The target is a GNAT family acetyltransferase from Bacillota.

Target sequence: MRYKPKDHILKNGAVCRLRSPLPADAAAILHLMKVTSGETDFMARYSDEITMPPQREEKFLETTLNSPTDLMICAVVDGTIVANAGLSPIAQRERYRHRAAFGISIRKEYWGLGIGSLLLSAIITCAREMDLEMIELEVVCENERAIALYKKYGFRIYGSRPHSFKYRDGSYADEYLMLLTL

Starting binder sequence: MDIEALPLDEQARELARRLMLGIPPDAAMHRAWSALEAAFAAGELSPEGQENFKDGQRAYFRSHFGQLPRRLD

The predicted pose of the binder on its target:
């Protein structure tokens, strides 16, 4: 799916463009994945696990744009992709088609500017237009900033997944399971 | 295991398994992925092979946001 480009003014006065990533953005999207995976302990992969070649990502982004069900929206500031958000079906089964999963990643340098709210608001609007009834997500329990954002938009915690991540040092992180009814 | 040595429907299952587990792709996995994309577009996968291919693509989509979905089926 393709999100029609829309400009917003951030808290610092910069222009933020929301749009779907294009095939030409493949290297920038892979770079965002590596950076955001290295900036926090809240992502499932370490940065060194992100080894996808740009040509593979280019084709995947093209397929996503042509998908009737999968949506990515990235945020562009000063010509740089600084965040990406996605909405995808839980499964392709008829009993699941009312449900979708949400994910988001934002470069830490760009936190606190309202980008998370812009991306989540745009995704919720698109989810309603797609006749989805709920949006689901998982979030590391220590990710207080993300949890606060999700609660602000009406997401509720309905469960947890203990020991969801195991880090290289042998420690664990739990995840919350959160749900927004549309 | 050599994913390219498998029949196409079995390659779809193995690709999906690796993507769901977050296994970094090697050159053989990338070639198999390209062949499966072509077979899916041409309608050459079985119904099960099509479902397995879609499951793998969904897992890769979600990996962009630091998530690897677990299925309970």
């Amino acid at each position: 799916m393709r999100y029609k480009p829309k400009d917003h003014i951030l808290k610092n006065g910069a222009v933020c463009r929301l749009r779907s990533p294009l095939p030409a953005d493949a290297a920038a999207i892979l770079h965002l994945m590596k950076v955001t995976s290295g900036e926090t302990d809240f992502m499932a992969r370490y940065s060194d696990e992100i080894t996808m070649p740009p040509q593979r990502e280019e084709k995947f982004l093209e397929t996503t744009l042509n998908s009737p069900t999968d949506l990515m929206i990235c945020a562009v500031v000063d010509g740089t992709i600084v965040a990406n958000a996605g909405l995808s079906p839980i499964a392709q089964r008829e009993r699941y088609r009312h449900r979708a999963a949400f994910g988001i990643s934002i470069r830490k340098e760009y936190w606190g500017l309202g980008i998370g709210s812009l991306l989540l608001s745009a995704i919720i609007t698109c989810a309603r237009e797609m006749d989805l009834e709920m949006i689901e997500l998982e979030v590391v329990c220590e990710n207080e900033r993300a949890i606060a954002l999700y609660k602000k938009y009406g997401f509720r915690i309905y469960g947890s997944r203990p020991h969801s991540f195991k880090y290289r040092d042998g420690s664990y992180a739990d995840e919350y399971l959160m749900l927004l009814t549309l | 295991m050599d994913i390219e040595a498998l029949p196409l429907d079995e390659q779809a299952r193995e690709l999906a398994r690796r993507l769901m587990l977050g296994i970094p792709p090697d050159a053989a996995m990338h070639r198999a992925w390209s062949a499966l994309e072509a077979a899916f577009a041409a309608g050459e996968l079985s119904p099960e092979g099509q479902e397995n291919f879609k499951d793998g693509q969904r897992a890769y989509f979600r990996s962009h946001f630091g998530q690897l979905p677990r299925r309970l089926d």

All structures and binding effects described here were predicted by computer, not measured in a laboratory.

In the first trial, the modeled complex suggested that Gln57Phe left binding about the same as in the starting design. Gln57, in the binder's third helix, had only grazed target Phe60, whereas the new ring lay against target Phe60, Thr63, Thr64 and Asp70. Elsewhere, binder Glu37 lost its salt bridge to target Lys59, which may have offset the added contact. The replacement was not kept.

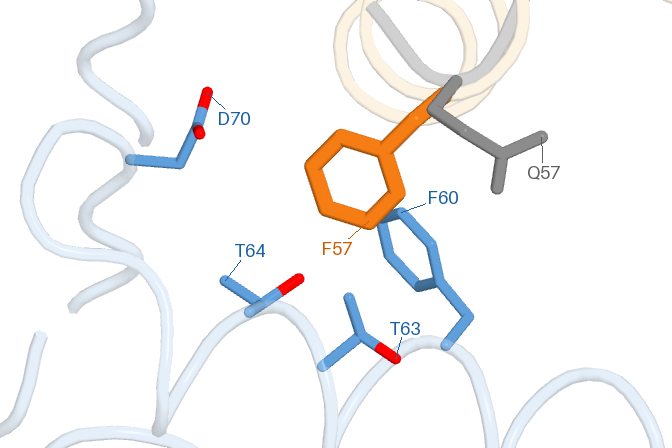
Gln57Phe beside target Phe60, Thr63, Thr64 and Asp70, with the old side chain gray, the new one orange and target residues blue. Only one of the repeated predictions is pictured each time, with dashes for its possible hydrogen bonds; the description keeps to bonds found in a majority of the models.

Next came Phe61Ile, which was predicted to worsen binding greatly. Phe61, also in the third helix, had nestled among target Phe60, Thr64, Asp70, Leu71, Met72, Gly86, Leu87 and Ser88. With isoleucine, the binder could not be placed reliably. A shorter, branched side chain probably could not fill the space that suited a flat ring.

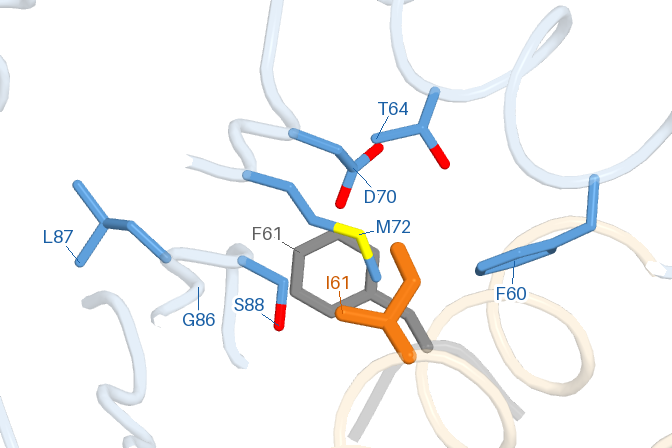
Phe61Ile with target Phe60, Asp70, Met72 and Ser88.

In terms of predicted binding, the Lys54Gln variant was improved, and it became the best design so far. In the third helix, lysine had scarcely reached target Gln92, while glutamine settled against it. Binder Arg58 gained a hydrogen bond to the backbone of target Ile90, although binder Arg62 lost one to target Ser88. A neutral amide may suit this stretch of the target, which includes the positively charged Arg93, better than lysine does.

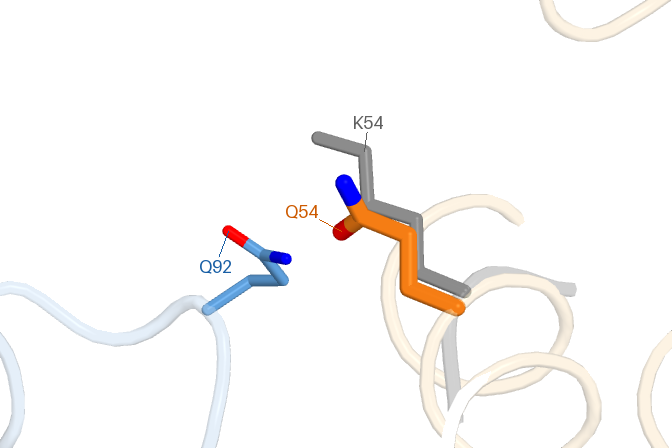
Lys54Gln beside target Gln92.

The prediction for Gln57Phe together with Phe61Arg was much weaker binding than the best design so far. Phe57 again covered target Phe60, Thr63 and Thr64. Arg61 formed a salt bridge with target Asp70 and a hydrogen bond with Ser88, but gave up the ring's contacts with Leu71, Gly86 and Leu87. Since Gln57Phe had been neutral earlier, arginine was the likelier cause.

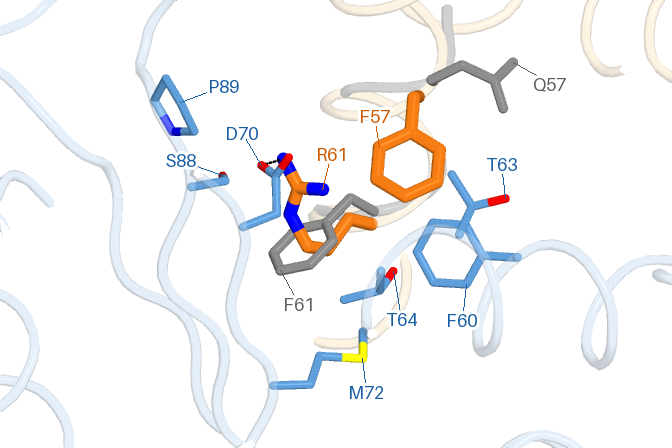
Gln57Phe and Phe61Arg with target Phe60, Thr63, Thr64, Asp70 and Ser88.

The variant carrying Phe61Arg alone was also predicted to bind far worse, showing that this replacement was enough to do the damage. Arginine paired with target Asp70 and hydrogen-bonded to Thr64, but no longer reached Leu71, Met72, Gly86, Leu87 or Ser88. An attractive charge pair apparently could not make up for a well-buried ring.

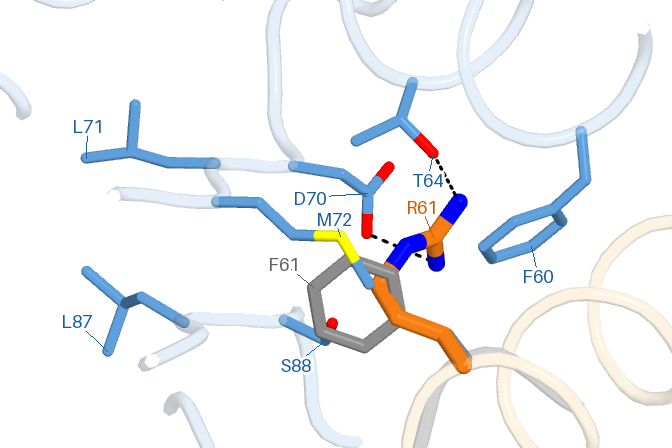
Phe61Arg with target Phe60, Thr64, Asp70 and Met72.

The modeled complex suggested that Tyr60His loosened binding. Both side chains, from the third helix, rested against target Met52 and Phe60 and hydrogen-bonded to target Glu57, so the contacts did not explain the loss. Possibly the smaller, more polar histidine covered the hydrophobic neighbors less well.

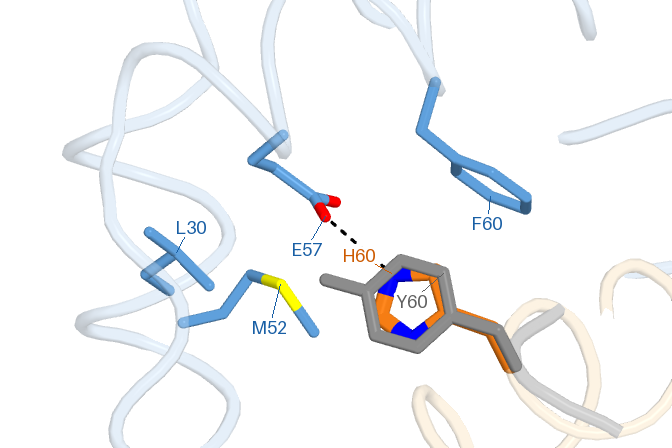
Tyr60His with target Met52, Glu57 and Phe60.

The following trial combined Tyr60Pro with Arg62Lys, and was predicted to worsen binding sharply. No dependable bound arrangement emerged. Binder Arg62 had only skimmed target Ser88 and Ala101, whereas Tyr60 had supplied both hydrophobic contact and a hydrogen bond. Proline removes those and tends to break helices, making it the stronger suspect, though the replacements were not tested separately.

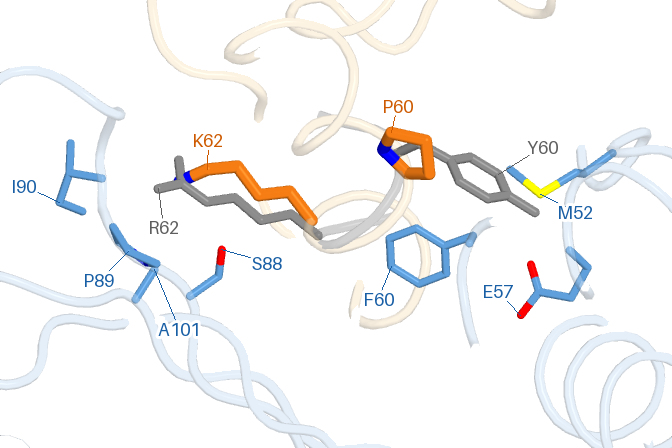
Tyr60Pro and Arg62Lys with target Met52, Glu57, Phe60, Ser88 and Ala101.

As for Ser34Asp, computed binding was improved. Serine, in the binder's second helix, had hydrogen-bonded to target Arg56, while aspartate formed salt bridges with both Arg56 and Lys59. A negative charge plausibly complemented this positive patch. Binder His30 also gained a hydrogen bond to target Arg56, and binder Arg70 no longer sat near the like-charged target Arg161. This became the best design so far, retaining Lys54Gln.

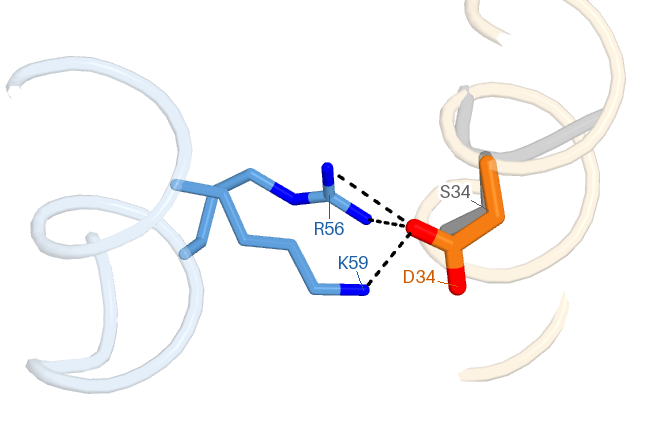
Ser34Asp with target Arg56 and Lys59.

The short version for Gln67Leu with Leu68Pro was likely better binding, and both were carried forward. They lay in the loop after the third helix. Leu67 gave up glutamine's hydrogen bond to the backbone of target Phe102 and made only glancing contacts. Pro68 sat against target Ala44 and Phe165, where leucine had merely brushed Ala44. Binder Leu72 also came to rest on target Ile90, while binder Arg58 left target Ala91. Proline may have steadied the loop, but neither replacement could be credited alone.

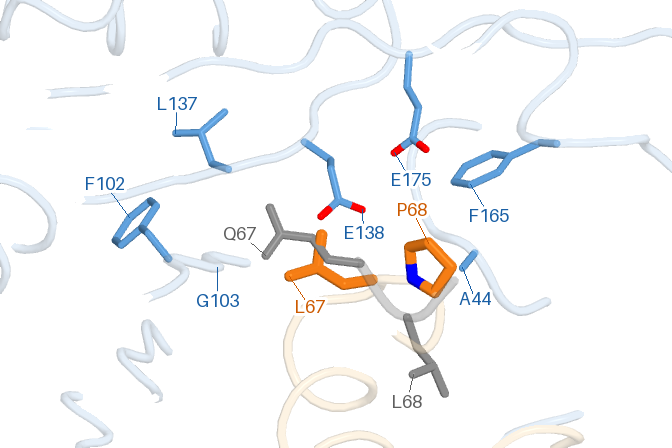
Gln67Leu and Leu68Pro with target Ala44, Phe102, Glu138 and Phe165.

The variant with Pro25Asp and Arg62Trp was predicted to bind worse than this new best design. Asp25, in an earlier binder loop, kept proline's contact with target Met52 and added a hydrogen bond to Thr51. Trp62 spread over target Leu87, Ser88, Ala101 and Phe102, but sacrificed the salt bridge Arg62 had by then formed with target Glu138. Binder Leu19, Pro24 and His30 also lost interactions. Either the missing charge or a disturbed loop could have been responsible.

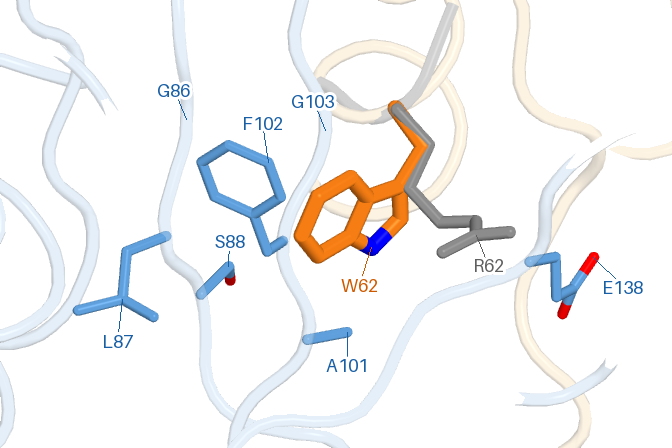
Arg62Trp with target Leu87, Ser88, Ala101, Phe102 and Glu138.

Modeling suggested that Gln57Asn with Phe61Pro loosened binding drastically, and it yielded no trustworthy placement of the binder. Binder Gln57 had contributed little contact, so the probable cause was proline, which both removed the buried ring and intruded into the helix.

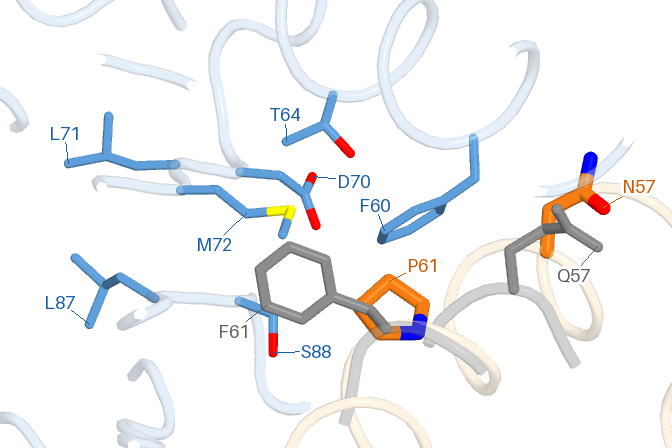
Gln57Asn and Phe61Pro with target Phe60, Thr64, Asp70 and Met72.

Then came Leu67Trp, which was expected to worsen binding severely. Where leucine had touched lightly, tryptophan pressed against target Ala101, Phe102 and Gly103 and hydrogen-bonded to the Phe102 backbone. Despite some gains elsewhere, binder Arg62 lost its salt bridge to target Glu138, and binder Pro24 left target Thr51. The bulky ring may have displaced its neighbors, a reminder that added contact can carry a cost.

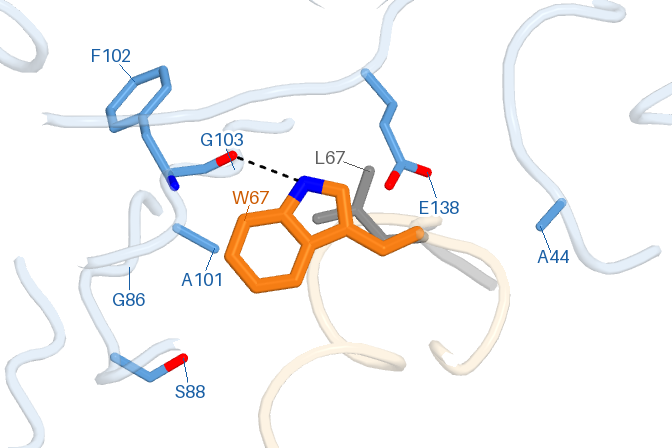
Leu67Trp with target Ala101, Phe102, Gly103 and Glu138.

With Gln54Gly and Asp73Ser together, predicted binding was impaired. Glycine lost the contact with target Gln92, while neither residue at the binder's last position engaged the target steadily. That pointed toward glycine, which also tends to destabilize helices, although its effect was not isolated.

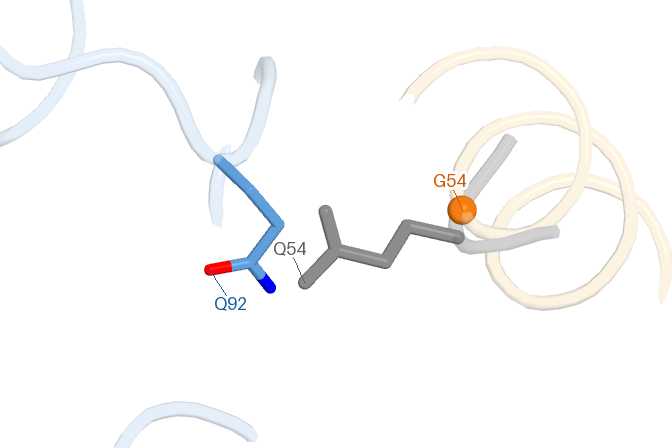
Gln54Gly beside target Gln92.

The forecast for Pro24Arg with Gln54Leu was weaker binding. Arg24 still touched target Thr51, and Leu54 still touched target Gln92, so the direct contacts explained little. Binder Leu19 did lose its backbone hydrogen bond to target Arg45, perhaps because the nearby loop was looser without proline.

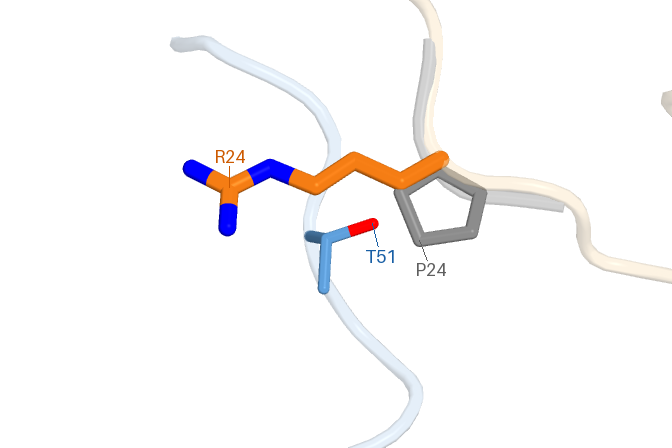
Pro24Arg beside target Thr51.

The Ser63Gln variant was computed to bind worse. Serine, in the third helix, had lain just within reach of target Met33 and Arg45, and glutamine leaned more fully on Arg45. Binder Glu51 gained contact with target Arg93, but binder Leu72 slipped off target Ile90. The longer side chain may have nudged the binder, though the contacts gave no clear answer.

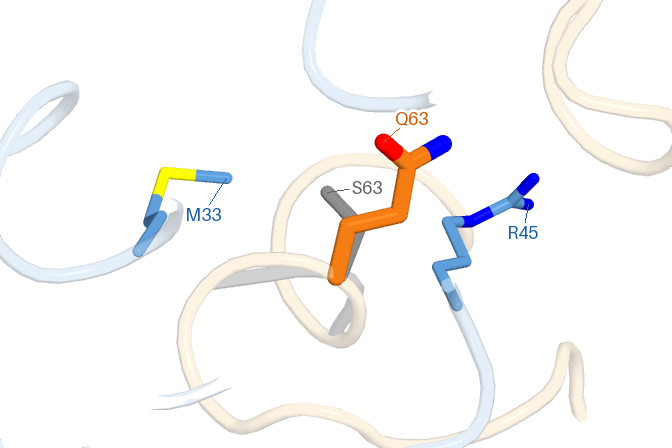
Ser63Gln with target Met33 and Arg45.

The calculations suggested that Phe65Pro greatly loosened binding, leaving the binder's position uncertain. Phe65, at the end of the third helix, had covered target Met72, Asn84, Ala85, Gly86, Gly103 and Ile104. Glycines in a strand leave room for a ring to lie close to the backbone. Proline probably could not fill that room, and may also have distorted the helix.

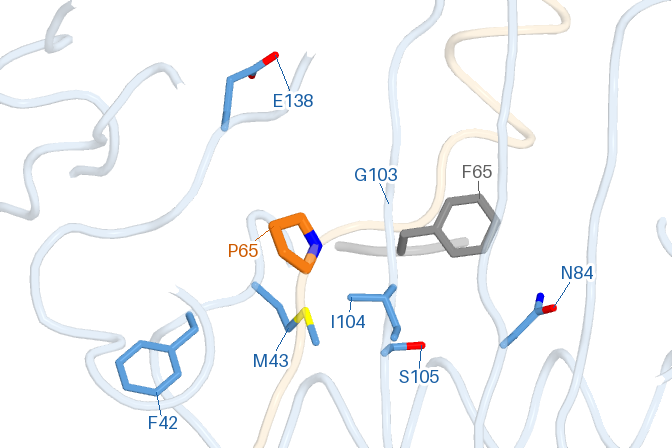
Phe65Pro, laid onto the earlier design's pose, with target Asn84, Gly103 and Ile104.

Another trial introduced Phe61Leu, which was predicted to worsen binding greatly. Leucine kept contact with target Phe60, Asp70 and Ser88 but fell short of Thr64, Leu71, Met72, Gly86 and Leu87. Binder Leu19, Pro24 and Arg58 lost interactions too. As with isoleucine, being hydrophobic was apparently insufficient without the ring's size and shape.

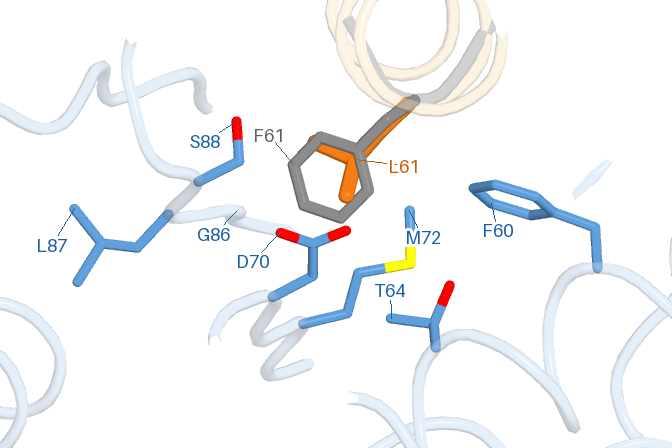
Phe61Leu with target Phe60, Asp70, Met72 and Ser88.

The best design overall carried Ser34Asp, Lys54Gln, Gln67Leu and Leu68Pro. It was predicted to bind far better than the starting design, with a confidently modeled interface.

Final binder sequence: MDIEALPLDEQARELARRLMLGIPPDAAMHRAWDALEAAFAAGELSPEGQENFQDGQRAYFRSHFGLPPRRLD

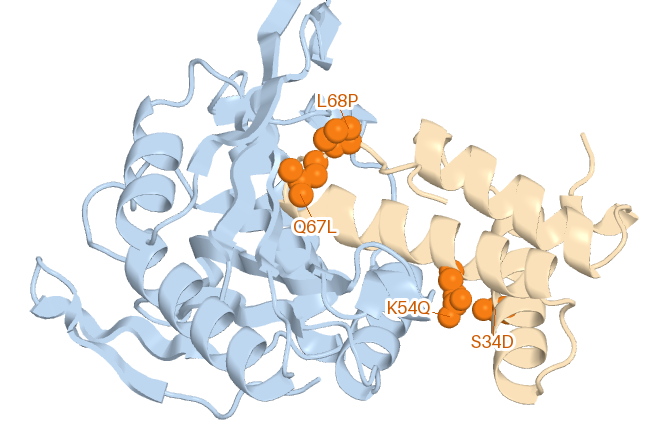
The final complex, with the target pale blue, the binder pale orange and side chains that differ from the start as orange spheres.

For this target, the predictions favored a helix presenting phenylalanine at binder positions 61 and 65, against the surface around target Met72 and Gly86. Beside these, tyrosine was preferred to histidine at 60, and the unvaried His64 joined it in hydrogen-bonding to target Glu57. Around that core, they favored aspartate at 34 facing target Arg56 and Lys59, glutamine at 54 against target Gln92, a small serine at 63, and the Leu67 and Pro68 pair near target Ala44 and Phe165. Less certainly, they supported keeping binder Pro24 and Pro25, and Arg62 opposite target Glu138. They argued against aliphatic or charged side chains at 61, proline within the third helix, and tryptophan at 67, even where a replacement added contacts of its own.